The target is the CoA-binding domain-containing protein from Spizellomyces.

Target sequence: MDTHLRNLHRFTKPLFKSLPIIAPRLNSTFGYLPDIGTMGAAQNQIEFFKAGKFAVVGASADRSKYGNKVFRWYLDHNLSVVPINPKSPTIESHQTHASLSALPSPSEYAVSILTPPKVTSSVIAEAASLGIKNVWMQPGSDSPEVVALARQNGMNVIAGGPCILVSGEEAMKAAAKL

Starting binder: MNVEGMNEYERKMYEIFQILIEILKKRKGEKARYYYKQALNMYYAFMFFVENGYEEGIKEMAQELKELIEEILQ

Computed backbone of the complex, before any changes:
Amino acid sequence: MDTHLRNLHRFTKPLFKSLPIIAPRLNSTFGYLPDIGTMGAAQNQIEFFKAGKFAVVGASADRSKYGNKVFRWYLDHNLSVVPINPKSPTIESHQTHASLSALPSPSEYAVSILTPPKVTSSVIAEAASLGIKNVWMQPGSDSPEVVALARQNGMNVIAGGPCILVSGEEAMKAAAKL
Amino acid sequence: MNVEGMNEYERKMYEIFQILIEILKKRKGEKARYYYKQALNMYYAFMFFVENGYEEGIKEMAQELKELIEEILQ
């Protein structure tokens, strides 16, 4: 029995006292990793990296923002990536594009999305119209409605919790072996 | 780690995430690695919600965090 984890639970109880317990529904809504003990990268994450060209919607010039951290993750792994942001002209010394429709051959890109869910809905509608097949909605960018929209359009969807900063390297390496 | 701009509720959640992540980071085994990745994924979502002022998502996240801790303790 892990005494440190039990002490943490006792510490957290006051924070959660006023909230309803809806554990099974919340887990299914936000997703989770496969069963305990699974080591391999998720198949949808491997498929995402096979695209070979990447775009980050919600990329940011502000290094404290996750839109910058994710964009720099792609750069640090020597992946072909472009930043999508309608307001910043450059991000990390790379020319930005205002939208996915501004990309050359947009259907070739796999897209990481770091936008609030309402904005993500518009991004998915645009991506569908452009023939984009692979989308990775970073934690906090998805909703059940947006995920359903992307799946209805036949996309390979990563959503419901997985963060590229956590599992992207493993998935990228697995994709390279295939 | 600067928590500038966080309200009292958000700061308490941030502290819980830091404690949980540090405990799991130091544990060995596949079960600990699995829960460590879960905690990190949730932490990044939490920070993204804070960054964007998405209060409704933060409230939903508190319940998911409670569930994760309970699952780890089973």

Nothing here was measured: every structure and every effect on binding is a computed prediction.

## Mutant 1: Q38T

Q38, in the binder's second helix, only grazes target L33. The mutant's predicted binding is on par with that of the starting design, which remains the baseline. T38 makes no lasting contact, and the pose shifts, trading some contacts on the target's first helix for others near P20.

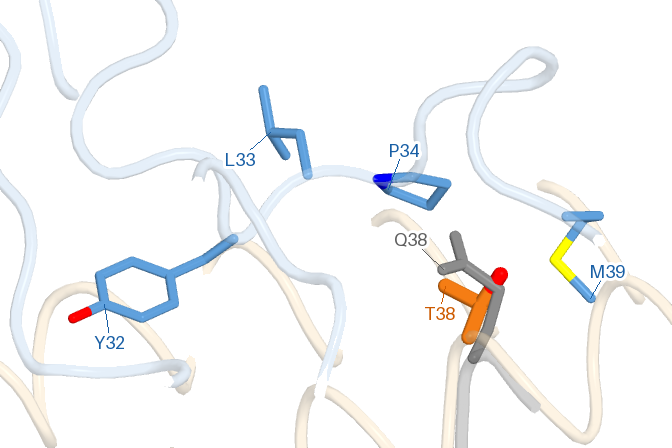
Q38T near target L33 and P34, with the old side chain gray, the new one orange and target residues blue. Here and below, any dashes link polar atoms that lie close in one sampled model; the discussion ignores those that don't recur across predictions.

## Mutant 2: Y9F/Y44W/E67I

Binder Y9 brushes target L15 and L19, Y44 lies against target Y66, C163, L165 and V166, and E67 has no steady partner. This mutant outperforms the baseline in predicted binding, and all three mutations carry forward. F9 settles against both leucines, W44 exchanges V166 for K69, and I67 stays free. Better hydrophobic packing at 9 or 44 is plausible, but neither is tested alone.

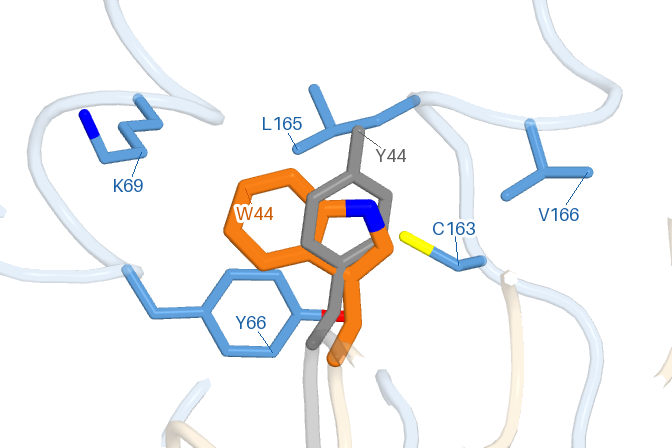
Y44W with target Y66, K69, C163, L165 and V166.

## Mutant 3: A45L

A45, in the binder's second helix, touches target P139. With leucine, predicted affinity drops sharply, and the baseline stands. The complex cannot be modelled reliably, perhaps because the helix sits too close to the target here to admit a larger side chain.

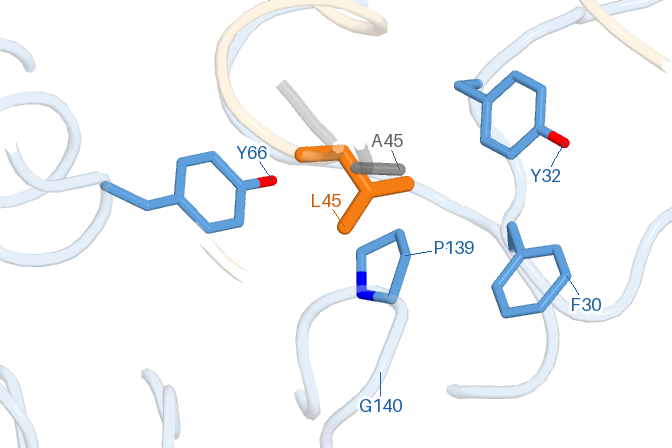
A45L near target F30, P139 and G140.

## Mutant 4: F49Y

One turn along, binder F49 rests on target G140. Predicted binding after F49Y is tentatively improved, and this becomes the baseline. Y49 keeps the same contact, so the contacts do not explain the gain.

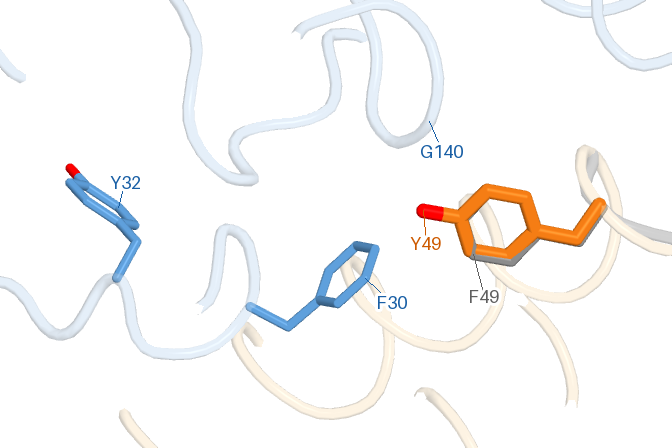
F49Y with target F30, Y32 and G140.

## Mutant 5: F9L/K12I/E51D

Binder F9 contacts target L15 and L19, and K12 shares L15. E51 lies against target K65 and hydrogen-bonds to the backbone of Y66. The mutant's computed binding is far weaker than the baseline's, so it is dropped. I12 keeps L15, but L9 hardly reaches it, and D51 retains K65 without the hydrogen bond. Shortening at 9 or 51 could be responsible.

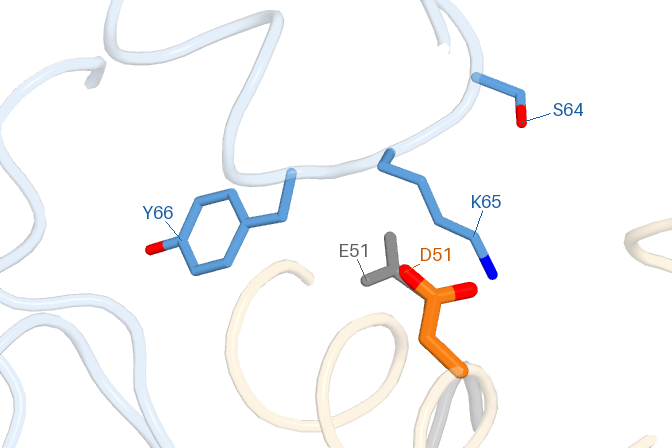
E51D with target S64, K65 and Y66.

## Mutant 6: E60M

E60, in the binder's third helix, forms a salt bridge with target R25. The mutant matches the baseline in predicted binding and is not kept. M60 has no steady contact, suggesting the bridge contributes little, as is common when water competes for both charges.

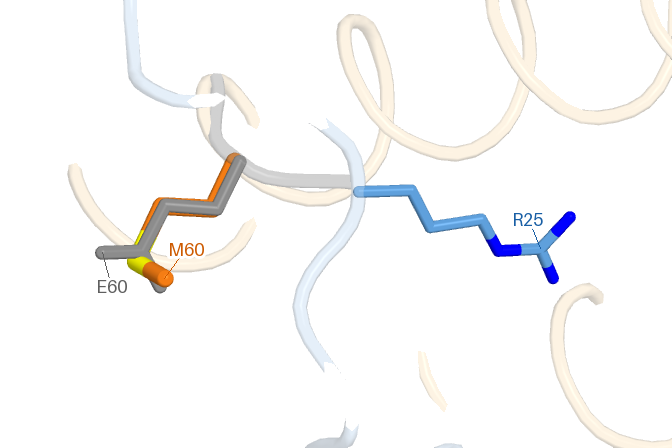
E60M beside target R25.

## Mutant 7: K37R/L40F/M42E

Binder K37 and L40 both touch target V166, K37 also pairs with target E170, and M42 skims target F30. Predicted affinity is sharply down, and the baseline stays. No dependable binding mode emerges. Extra bulk beside V166 or a charge near F30 might be the cause, but this mutant cannot distinguish them.

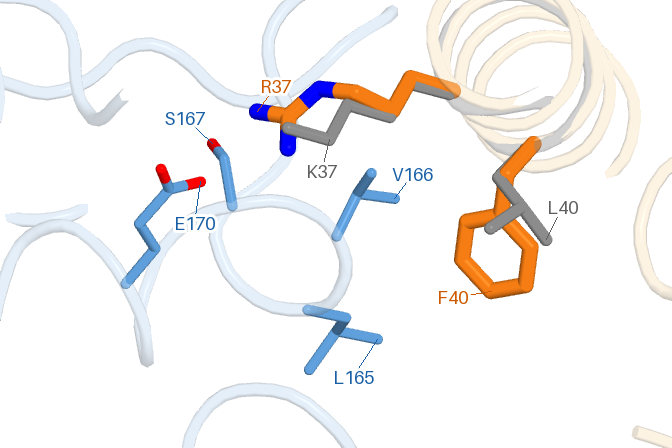
K37R and L40F, overlaid on the earlier design's pose, near target V166 and E170.

## Mutant 8: K59I

K59, in the binder's third helix, makes glancing contact with target I22. Binding after K59I appears unchanged in the prediction, as is the baseline. I59 meets target P20, a reasonable nonpolar pairing that seems to add little.

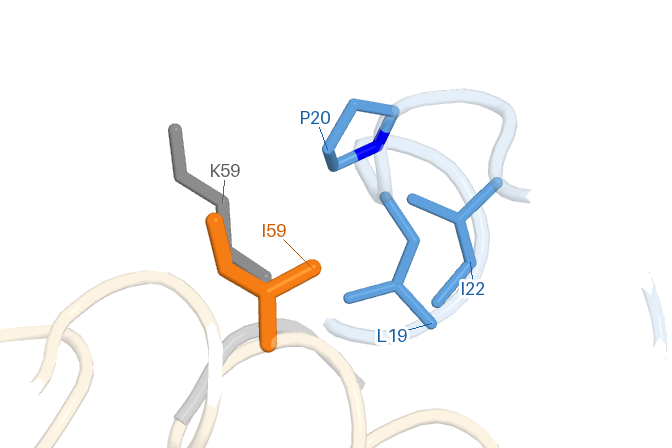
K59I with target L19, P20 and I22.

## Mutant 9: A45G

In the current baseline, the methyl of binder A45 touches target F30 and P139. The glycine mutant's predicted binding is stronger, and it becomes the baseline. G45 scarcely meets P139, while binder N41 gains target V166. Glycine usually costs helix stability, but taken with A45L, this suggests a tight spot where less bulk lets the helix seat better.

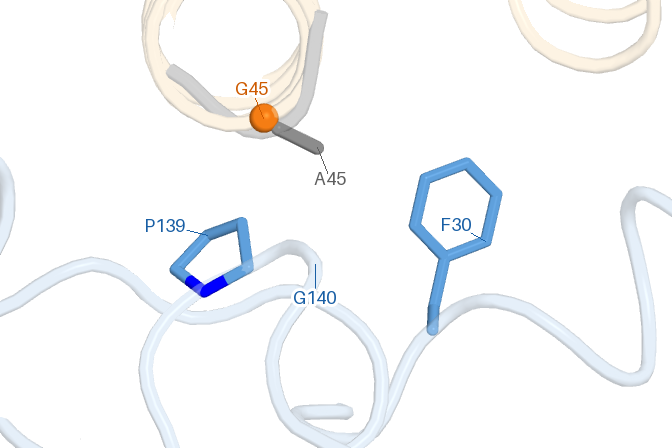
A45G with target F30, P139 and G140.

## Mutant 10: K66R

Binder K66, in the third helix, leans on target F16. The mutant equals the baseline in modelled binding and is set aside. R66 keeps that contact, presumably because either long, positive side chain can lie along the ring.

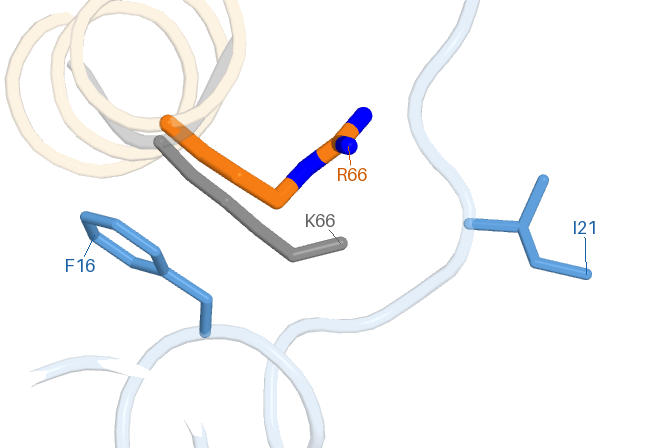
K66R with target F16 and I21.

## Mutant 11: I16M/Y34W/I67L

I16, in the binder's first helix, touches target T12, while Y34 and I67 have no steady partners. Predicted affinity is flat, and the baseline stands. M16 spreads across target L8, T12, L15 and F16, W34 grazes target F30, Y32 and L33, and L67 stays free. Binder Q63 loses a hydrogen bond to the target's P20 backbone, which may offset the wider coverage.

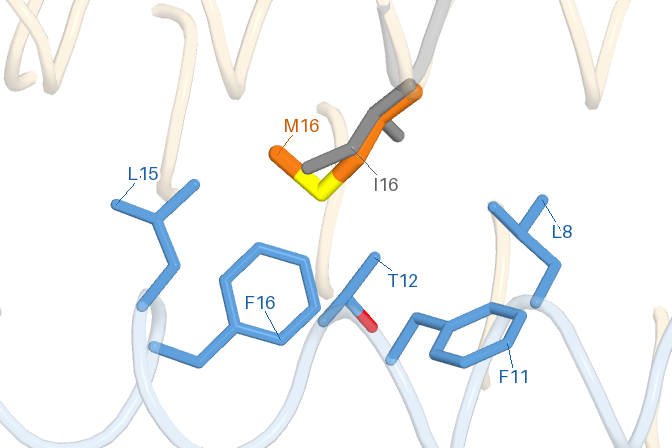
I16M with target L8, F11, T12, L15 and F16.

## Mutant 12: F48L

F48, in the binder's second helix, sits among target Y66, L114, T115 and G140. Predicted binding after F48L is tentatively improved, and the mutation carries forward. L48 swaps T115 for S141, and binder N52 now reaches target P116. A smaller, branched hydrophobe may fit these loops better than a flat ring.

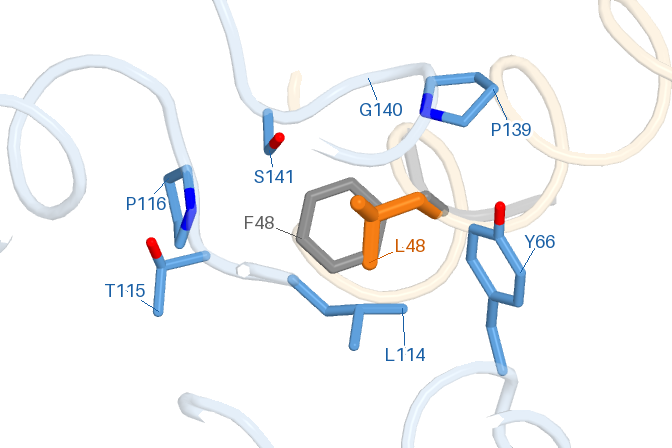
F48L among target Y66, L114, T115, G140 and S141.

## Mutant 13: Y54Q

Y54, in a binder loop, rests against target P117. The mutant's computed binding is level with the baseline's, which is retained. Q54 only brushes P116 and P117, so the aromatic contact with proline seems dispensable.

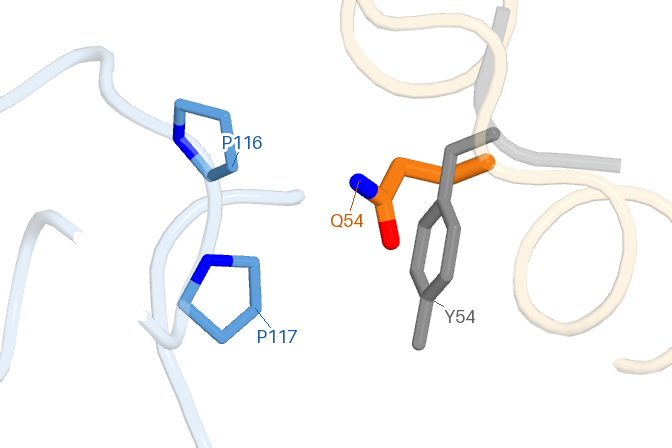
Y54Q with target P116 and P117.

## Mutant 14: L40F

Binder L40, which touches target V166, now changes alone. The mutant falls far short of the baseline in predicted binding and is discarded. F40 still meets V166, but binder Y54 loses target P117 at the helix's far end, hinting that the ring disturbs how the helix sits. This mutation could by itself account for mutant 7.

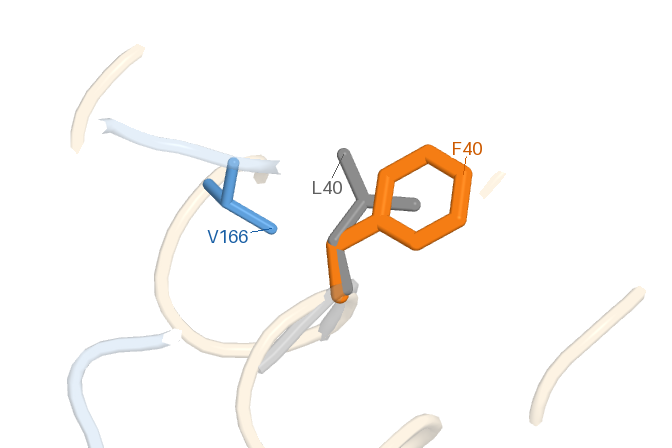
L40F against target V166.

## Mutant 15: E51I

Binder E51 again contacts target K65 and hydrogen-bonds to the Y66 backbone. With isoleucine, predicted affinity plunges, and the baseline holds. No trustworthy complex results. Isoleucine can neither accept that bond nor complement the lysine's charge. Since aspartate also lost the bond in mutant 5, the site probably needs glutamate's reach as well as its carboxylate.

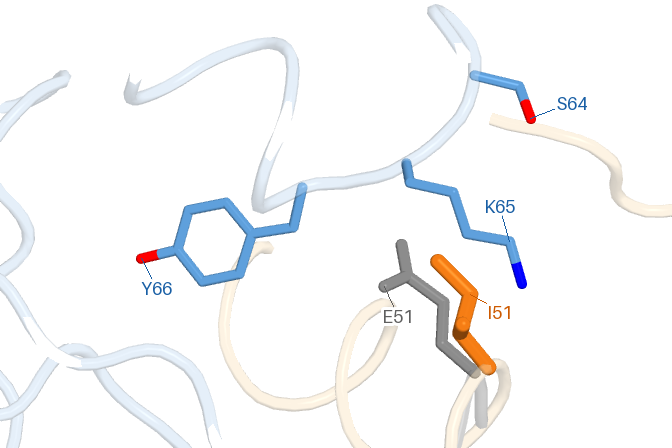
E51I, overlaid on the earlier design's pose, near target S64, K65 and Y66.

## Mutant 16: Y34L

Y34, in the binder's second helix, now lightly touches target G31. Binding after Y34L looks unchanged in the prediction, and the baseline stays. L34 finds target I36, but the position is probably too peripheral to matter.

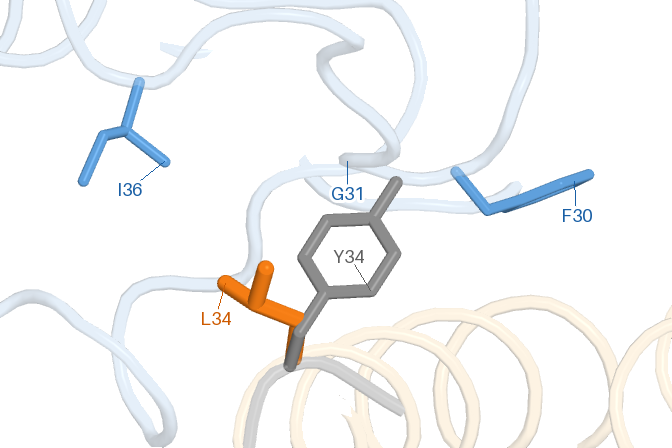
Y34L with target F30, G31 and I36.

## Mutant 17: K12V

K12, in the binder's first helix, lies against target L15. The mutant's predicted binding is comparable to the baseline's, and it is not adopted. V12 keeps L15, so a nonpolar surface seems sufficient, which makes K12I a less likely culprit in mutant 5.

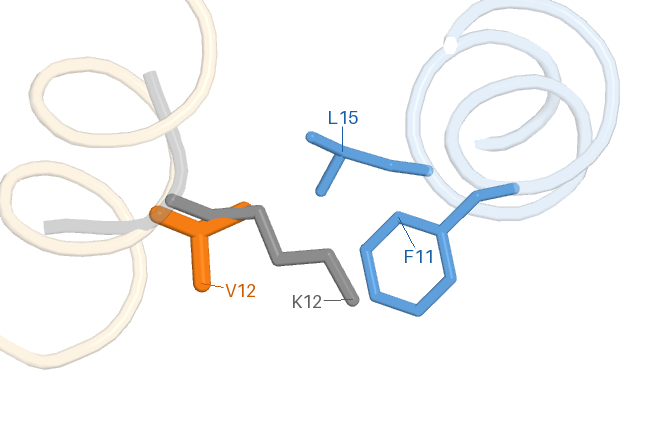
K12V with target F11 and L15.

## What the predictions favor

The best design is mutant 12, carrying Y9F/Y44W/A45G/F48L/F49Y/E67I, with far stronger predicted binding than the start.

Final binder: MNVEGMNEFERKMYEIFQILIEILKKRKGEKARYYYKQALNMYWGFMLYVENGYEEGIKEMAQELKILIEEILQ

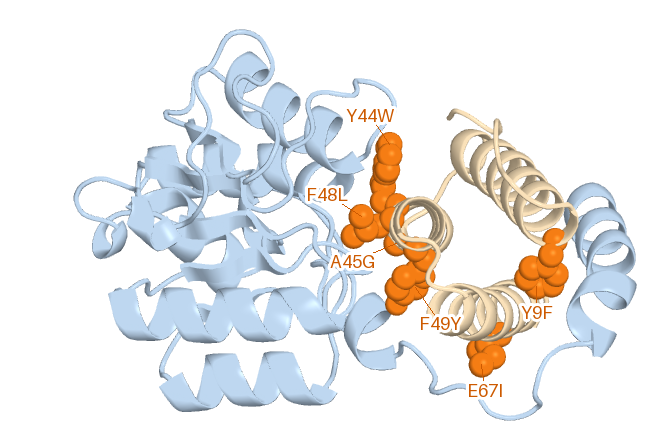
The final complex, with the target pale blue, the binder pale orange and side chains that differ from the start as orange spheres.

The predictions favor a closely fitted second helix. Binder position 45 does best with glycine beside target P139, 48 with leucine against target L114, and 49 with tyrosine over target G140. Position 40 prefers leucine to phenylalanine at target V166, and 51 needs glutamate, apparently to reach the target's Y66 backbone. W44 supplies a large aromatic between target Y66 and L165, though its individual benefit is unproven. Binder N41 and K37 add a hydrogen bond to the target's C163 backbone and a salt bridge to E170, neither tested alone.

The binder's other helices cover the target's N-terminal region, largely with hydrophobes: F9, M13, I16, I19, L20, I23, I69, I72 and L73 meet a surface that includes target L5, L8, F11 and L15.

Binder positions 12, 34, 38, 54, 59, 60 and 66 tolerate the substitutions tried without predicted gain. The changes to avoid are added bulk at 40 or 45 and a shorter or nonpolar side chain at 51.